# Substitutions in a minibinder against an SMI1/KNR4 family protein

The target is an SMI1/KNR4 family protein from Pseudomonadota.

Target sequence: MIIQNSHDPITSDDLKIVERKIGFELPTEYKSFLLVNNGGRPILDGVRHNDEHFDFVGYFYAVLDESKHDDLVRQVTEHVGMIPQEYLPFAASPGGDAFCISLKEHEYGYIYYWDHEEANYDGEPWEYNMTLLAKSLNEFLSNLCVGE

Starting binder sequence: SEEIERLREDLIEVLEDLRDIAAGYGSPDAGRVQEFIEEVARAPSEDLIEVTKRIIEEAKERGRANPELYHPFKYARNELRRVVFNLKKVVAAQ

The two are predicted to dock like this:
């Protein structure tokens, strides 16, 4: 996996600060990713679903500060009430949809796509607009391809 | 209120970014987005949510009609929905 424009490297202590701010532990696979790649844009950005082009990864969130648009804590906070509670957003598509890691016990670490066009903004978030893309972050990343 | 007016400014900033992107492509959509900016700027506070929802629907149509601006329009709609979500919370709290 080649990622361009990653921000300055972070430490495990930086991740502990993030976890205190968001109020829960980040998945171990995601922490490992962030320690190697603090945000950025994948060179192979194509996302497939059912063997067809589905969308692109626009950028991964980064551990920065909340004044920055691509800051992880900021993005998690801004999606409260819009994405179902047990999904952790970690990346955005060019159109502003979110890629999420499930925190649900039975599918912990599964990768979903949140379609903002189909979200419920008038009540509790629903799951109709969630699409399962992979059963782990490493699987999701290894499946990225040349986009259409 | 002060908070509603801050959110109006947020709506305008989203639309200004979209207008500038559309202008960069030489698209006549830049002019229509300027009209959206003016509508948001002049709307009474009680109409902001309704006006913005209508703009979101037209932005969807325009983005689908112009492949070069599909993602910019889609991104802008997401940002506008986030501001509408906050507007609804402010209105409900008053």
């Amino acid at each position: 996996m080649i990622i361009q424009n990653s921000h300055d490297p972070i430490t495990s202590d930086d991740l502990k600060i993030v976890e205190r701010k968001i109020g829960f532990e980040l998945p171990t696979e995601y922490k490992s990713f962030l320690l190697v790649n603090n945000g950025g844009r994948p060179i192979l950005d194509g996302v497939r679903h059912n063997d067809e082009h589905f969308d692109f990864v626009g950028y991964f969130y980064a551990v920065l500060d909340e004044s920055k648009h691509d800051d992880l804590v900021r993005q998690v906070t801004e999606h409260v009430g819009m994405i179902p509670q047990e999904y952790l957003p970690f990346a955005a598509s060019p159109g502003g949809d979110a890629f999420c890691i499930s925190l649900k016990e039975h599918e912990y670490g599964y990768i979903y796509y949140w379609d903002h066009e189909e979200a419920n903004y008038d009540g509790e978030p629903w799951e109709y607009n969630m699409t399962l893309l992979a059963k782990s972050l490493n699987e999701f990343l290894s499946n990225l391809c040349v986009g259409e | 209120s002060e908070e509603i007016e801050r959110l109006r400014e947020d709506l305008i900033e989203v639309l200004e970014d979209l207008r500038d992107i559309a202008a960069g492509y030489g698209s006549p959509d830049a002019g229509r987005v300027q009209e959206f900016i003016e509508e948001v700027a002049r709307a009474p506070s009680e109409d902001l949510i309704e006006v913005t929802k209508r703009i979101i629907e037209e932005a969807k149509e325009r983005g689908r009609a112009n492949p070069e601006l599909y993602h910019p329009f889609k991104y802008a709609r997401n940002e506008l929905r986030r501001v509408v979500f906050n507007l609804k919370k402010v209105v409900a709290a008053q």

All structures and changes in binding described here are computed, not measured.

## Arginine 82 to leucine

Arg82, on the binder's fourth helix, forms a salt bridge with target Glu78, hydrogen bonds to His79 and rests against Met82. With leucine in its place, predicted binding is reduced. Leucine touches the same target residues, but its packing apparently does not make up for the lost polar bonds.

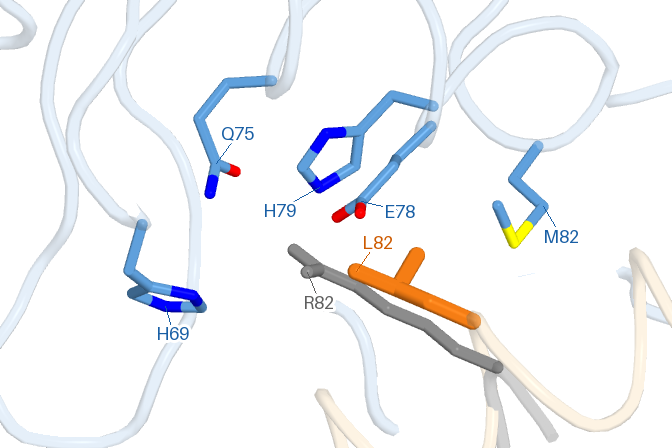
Arginine 82 (gray) to leucine (orange), with target residues in blue, including Glu78, His79 and Met82. Throughout, dashed lines are the polar contacts of just the one model drawn; the discussion ignores those that don't recur across predictions.

## Arginine 81 to glutamate

The neighboring binder residue, Arg81, hydrogen bonds to target His116, pairs with Glu117 and lies against Tyr121. Glutamate here is disfavored by the calculation. The variant has no reliable bound model, but repulsion between the new acid and target Glu117 is a plausible cause.

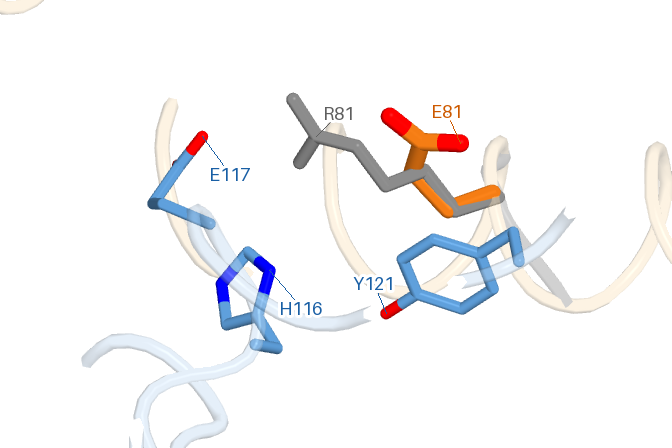
Arginine 81 to glutamate, overlaid on the parent pose beside target His116, Glu117 and Tyr121.

## Arginine 82 to isoleucine

Isoleucine replaces binder Arg82, which contacts target Glu78, His79 and Met82. The predicted effect is positive, and this variant becomes the parent sequence. Ile82 packs only against target Met82. Since leucine is similarly hydrophobic, the difference probably lies in shape, with a branch at the beta carbon fitting this surface better.

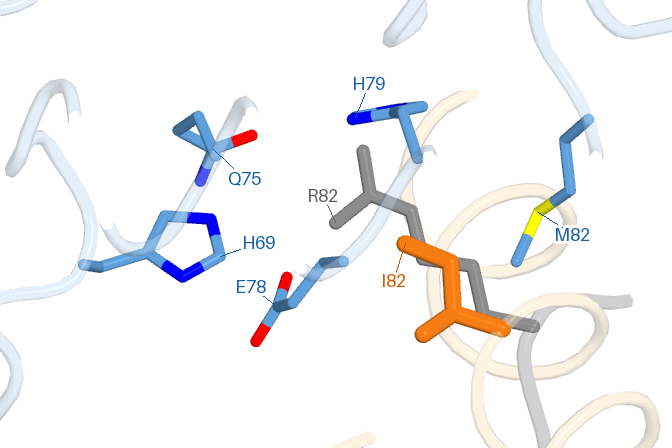
Arginine 82 to isoleucine, with target Glu78, His79 and Met82.

## Lysine 74 to arginine

Binder Lys74, earlier in the same helix, packs against target Gly95 and His116, forms a salt bridge with Asp97 and hydrogen bonds through its backbone to His116. Arginine leaves predicted binding about unchanged, so lysine stays. Arg74 keeps the bridge to target Asp97 and adds one to Asp115, which suggests that a further charge pair offers little.

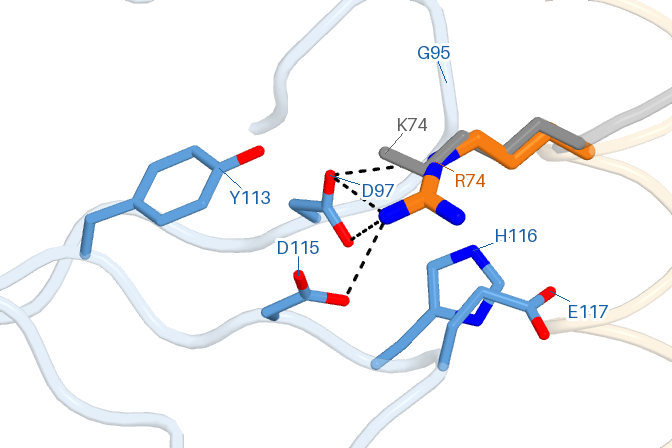
Lysine 74 to arginine, with target Gly95, Asp97, Asp115 and His116.

## Lysine 74 to histidine

Histidine takes the place of binder Lys74, the partner of target Asp97. Predicted binding is greatly reduced, and no dependable pose emerges. Being shorter and mostly neutral, histidine probably cannot maintain the salt bridge, and its ring may fit poorly.

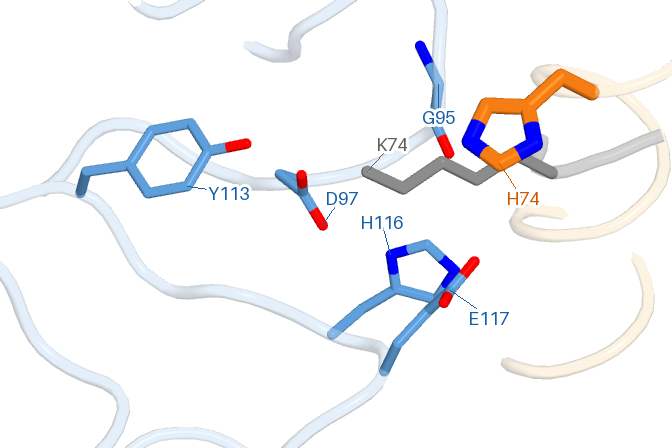
Lysine 74 to histidine, with target Gly95, Asp97 and His116.

## Asparagine 78 to aspartate

Binder Asn78, midway along the fourth helix, hydrogen bonds to the backbone of target Gly96 and touches His116. The calculation strongly disfavors aspartate, whose contacts remain uncertain. Aspartate has nearly the same shape but lacks the amide donor, and it would probably bring a negative charge close to target Asp97.

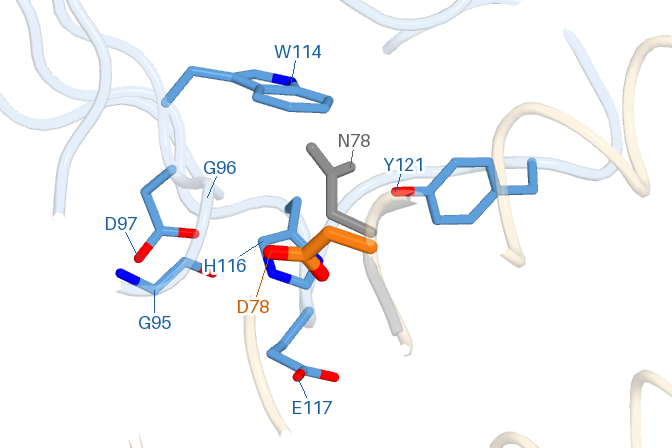
Asparagine 78 to aspartate, overlaid on the parent pose near target Gly96, Asp97 and His116.

## Lysine 74 to glutamine

This variant puts glutamine at binder position 74, where lysine lies along target Gly95 and His116 and reaches Asp97. The predicted effect is strongly negative. The binder cannot be placed with confidence, but a neutral amide seems a poor stand-in for lysine's charge.

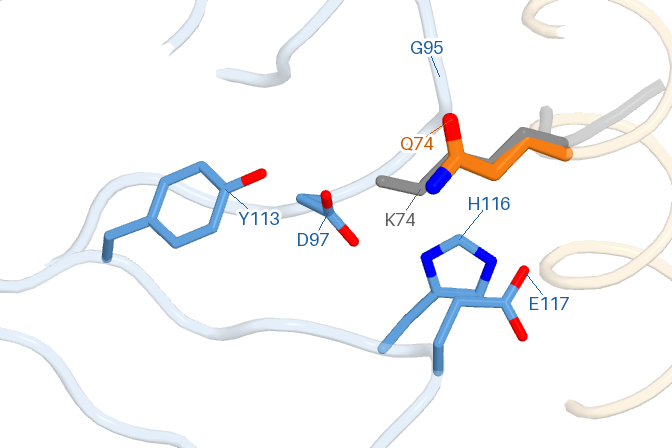
Lysine 74 to glutamine, with target Gly95, Asp97 and His116.

## Lysine 74 to serine

Binder Lys74, with its salt bridge to target Asp97, is shortened to serine. Predicted binding is reduced. Ser74 loses the bridge but makes new hydrogen bonds to target His116 and the Gly95 backbone. These may offset part of the loss, which would explain why serine costs less than histidine or glutamine.

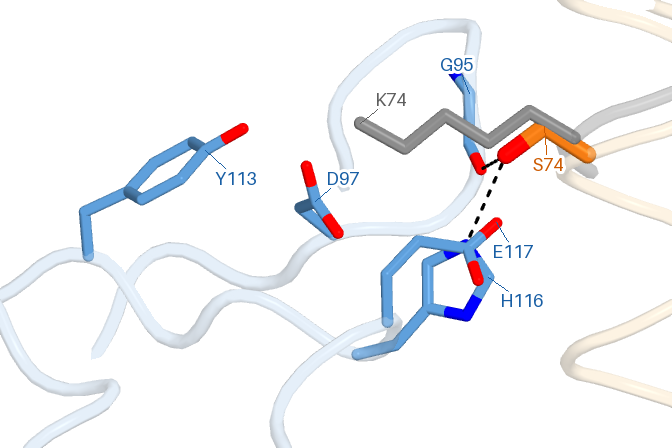
Lysine 74 to serine, with target Gly95, Asp97 and His116.

## Lysine 74 to tyrosine

Tyrosine replaces binder Lys74 beside target Gly95, Asp97 and His116. This substitution is heavily disfavored by the calculation and yields no trustworthy pose. A bulky, neutral ring likely gives up the salt bridge without being able to make serine's close hydrogen bonds.

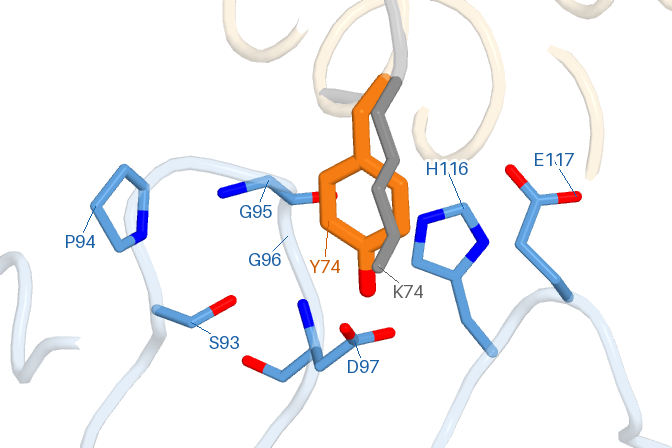
Lysine 74 to tyrosine, overlaid on the parent pose near target Gly95, Asp97 and His116.

## Asparagine 86 to lysine

Binder Asn86, a helical turn beyond Ile82, has no consistent contact with the target. With lysine here, predicted binding is improved, and Lys86 joins Ile82 in the parent sequence. The longer side chain lies against target Glu78 and forms a salt bridge, while binder Lys74 gains contact with target Glu117. The benefit probably comes from giving target Glu78 a positive partner again, a role once filled by binder Arg82.

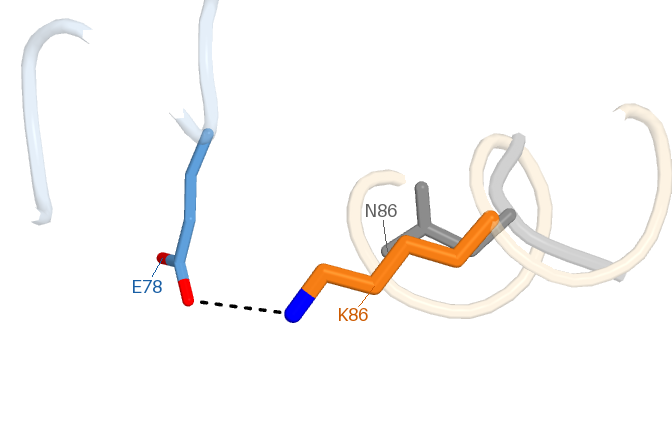
Asparagine 86 to lysine, with target Glu78.

## Lysine 74 to arginine, with Lys86 present

Arginine again replaces binder Lys74, which pairs with target Asp97 and now touches Glu117 as well as Gly95 and His116. The predicted effect is roughly neutral, and lysine is kept. Arg74 bridges to target Asp97 and Asp115, and binder Lys60 gains a salt bridge to target Glu117. Either long, positive side chain appears to serve at position 74.

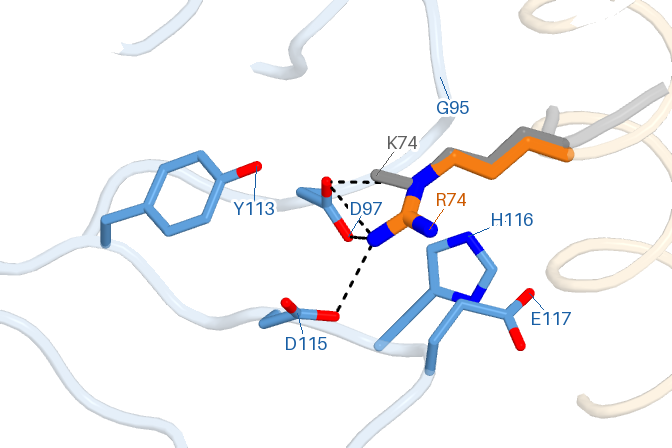
Lysine 74 to arginine, with target Asp97, Asp115 and Glu117.

## Isoleucine 82 to phenylalanine

Binder Ile82, which now sits against target Glu78 and Met82, is enlarged to phenylalanine. Predicted binding is sharply reduced. The ring contacts target His79 and Met82, and binder Glu79 loses a hydrogen bond to target His69. Leucine also touches target His79, so side chains that extend that way may disturb how the helix is seated.

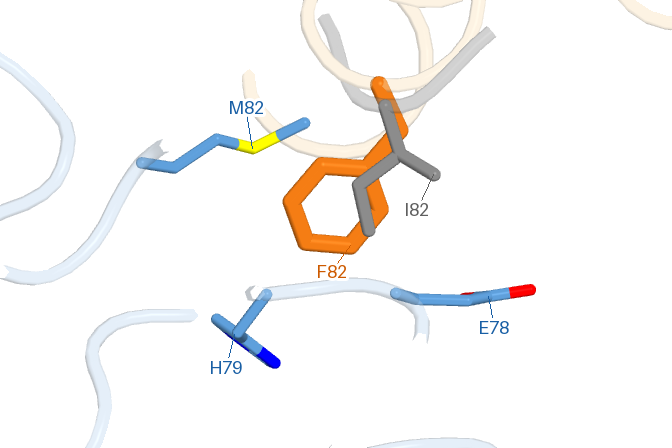
Isoleucine 82 to phenylalanine, with target Glu78, His79 and Met82.

## Phenylalanine 85 to threonine

Binder Phe85, late in the fourth helix, covers target Gly81 and Met82. With threonine, predicted binding is essentially unchanged, and the parent sequence stands. Thr85 touches only target Met82, while binder Lys74 gains a salt bridge to target Glu117. The ring seems dispensable, although the new bridge could mask a loss.

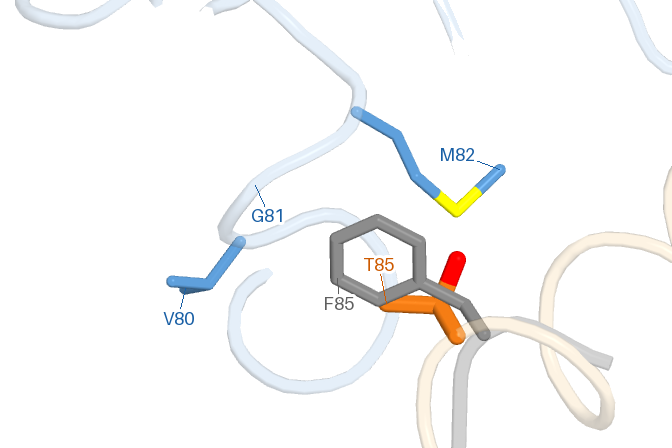
Phenylalanine 85 to threonine, with target Val80, Gly81 and Met82.

## Arginine 77 to asparagine

Arg77, on the binder's fourth helix, forms a salt bridge with target Glu117. Asparagine is favored by the calculation and is carried forward with Ile82 and Lys86. Asn77 only grazes target His116, but the binder's third helix now engages target Glu117, through packing by Lys60 and a salt bridge from Arg64. Binder Asn78 meanwhile loses its hydrogen bond to target Gly96. The gain may be indirect, with the shorter side chain making room for the third helix to take part.

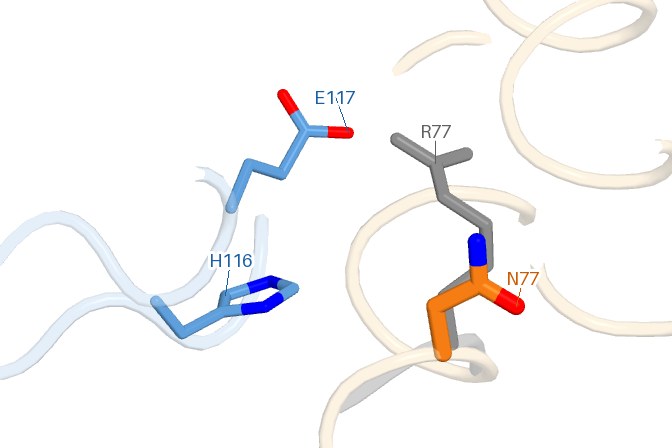
Arginine 77 to asparagine, with target His116 and Glu117.

## Asparagine 78 to aspartate, with Asn77 present

Binder Asn78 now simply rests against target Gly96 and His116. Changing it to aspartate again has a large negative predicted effect, with no reliable bound arrangement. Because this parent already lacks the hydrogen bond to target Gly96, the likelier cause is burial of a negative charge near an acidic surface.

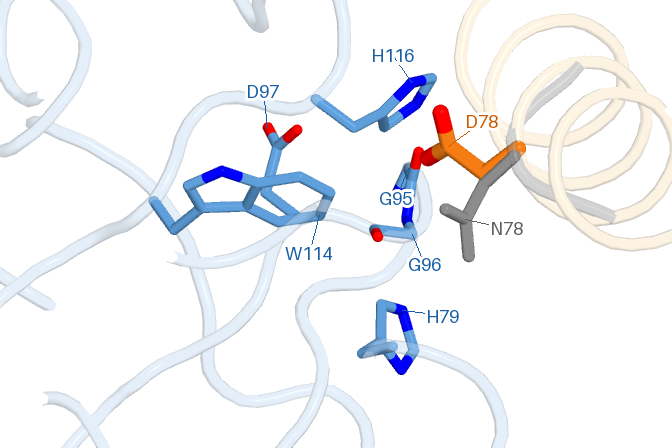
Asparagine 78 to aspartate, overlaid on the parent pose near target His79, Gly96, Asp97 and His116.

## Phenylalanine 85 to isoleucine

Isoleucine replaces binder Phe85 over target Gly81 and Met82. The predicted effect is negative. Ile85 retains only the contact with target Met82, and binder Asn78 regains its hydrogen bond to target Gly96. Threonine gives up the same packing at no clear cost in the earlier parent, so the contacts do not explain this result.

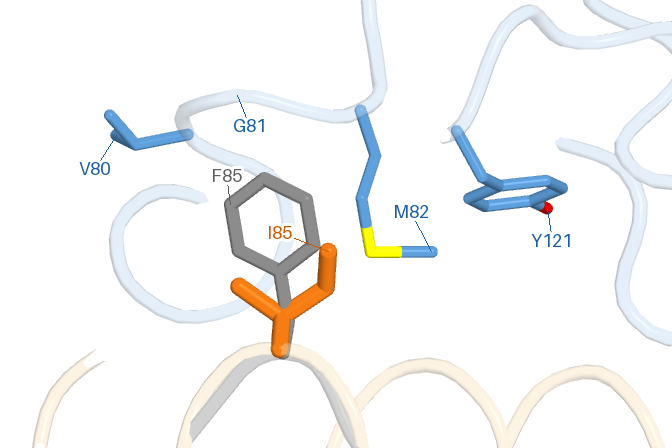
Phenylalanine 85 to isoleucine, with target Gly81, Met82 and Tyr121.

## Tyrosine 75 to arginine

Binder Tyr75, on the fourth helix, hydrogen bonds to target Tyr59 and His69, packs against His69, Gly95 and Gly96, and shares a backbone hydrogen bond with Gly95. Arginine is neither clearly favored nor disfavored by the calculation, so tyrosine remains. Arg75 keeps the contacts with target Gly95 and bonds to the Pro94 backbone, while binder Asn78 gains a hydrogen bond to target His79. The new bonds may roughly balance those lost.

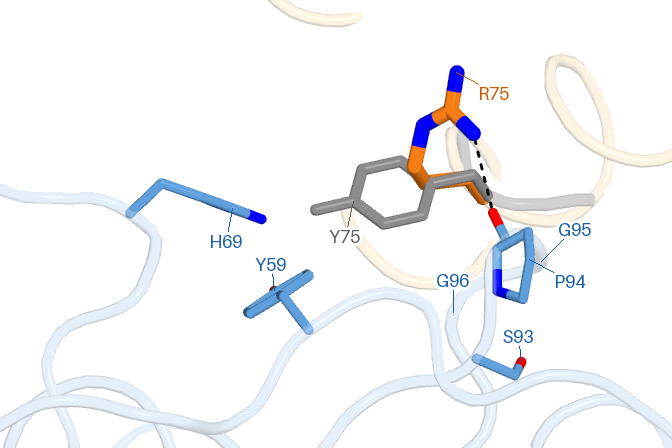
Tyrosine 75 to arginine, with target Tyr59, His69, Pro94 and Gly95.

## Asn77, Ile82 and Lys86 together

The best design of the series combines arginine 77 to asparagine, arginine 82 to isoleucine and asparagine 86 to lysine. Its predicted binding is greatly improved over the start, and its interface is modelled with confidence.

Final binder sequence: SEEIERLREDLIEVLEDLRDIAAGYGSPDAGRVQEFIEEVARAPSEDLIEVTKRIIEEAKERGRANPELYHPFKYANNELRIVVFKLKKVVAAQ

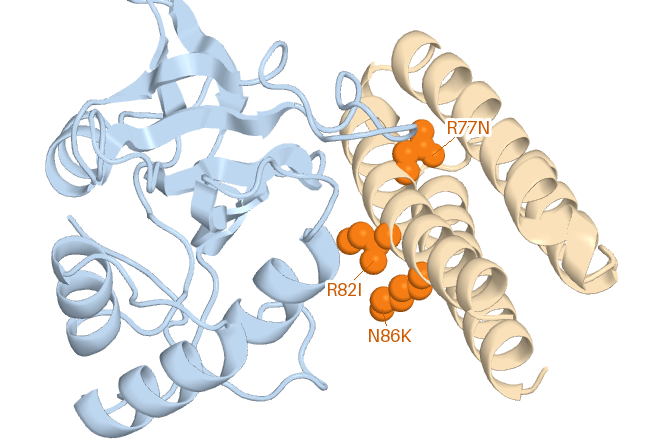
The final complex, with the target pale blue, the binder pale orange and the substituted side chains as orange spheres.

The predictions favor a binder that lays one helix across the target's Gly95 and His116 loops and meets the surrounding acids with well-placed positive charges. On the binder, that means lysine or arginine at 74 for target Asp97, and lysine at 86 for target Glu78. Asparagine is preferred to arginine at 77, where binder Lys60 and Arg64 can take over contact with target Glu117.

Elsewhere along the helix, the calculation favors neutral asparagine at 78, arginine over glutamate at 81 beside target Tyr121, and beta-branched isoleucine at 82 against target Met82. Binder position 75 accepts tyrosine or arginine, and 85 accepts phenylalanine or threonine. The changes it disfavors are acids at 78 or 81, loss of the positive charge at 74, leucine or especially phenylalanine at 82, and isoleucine at 85.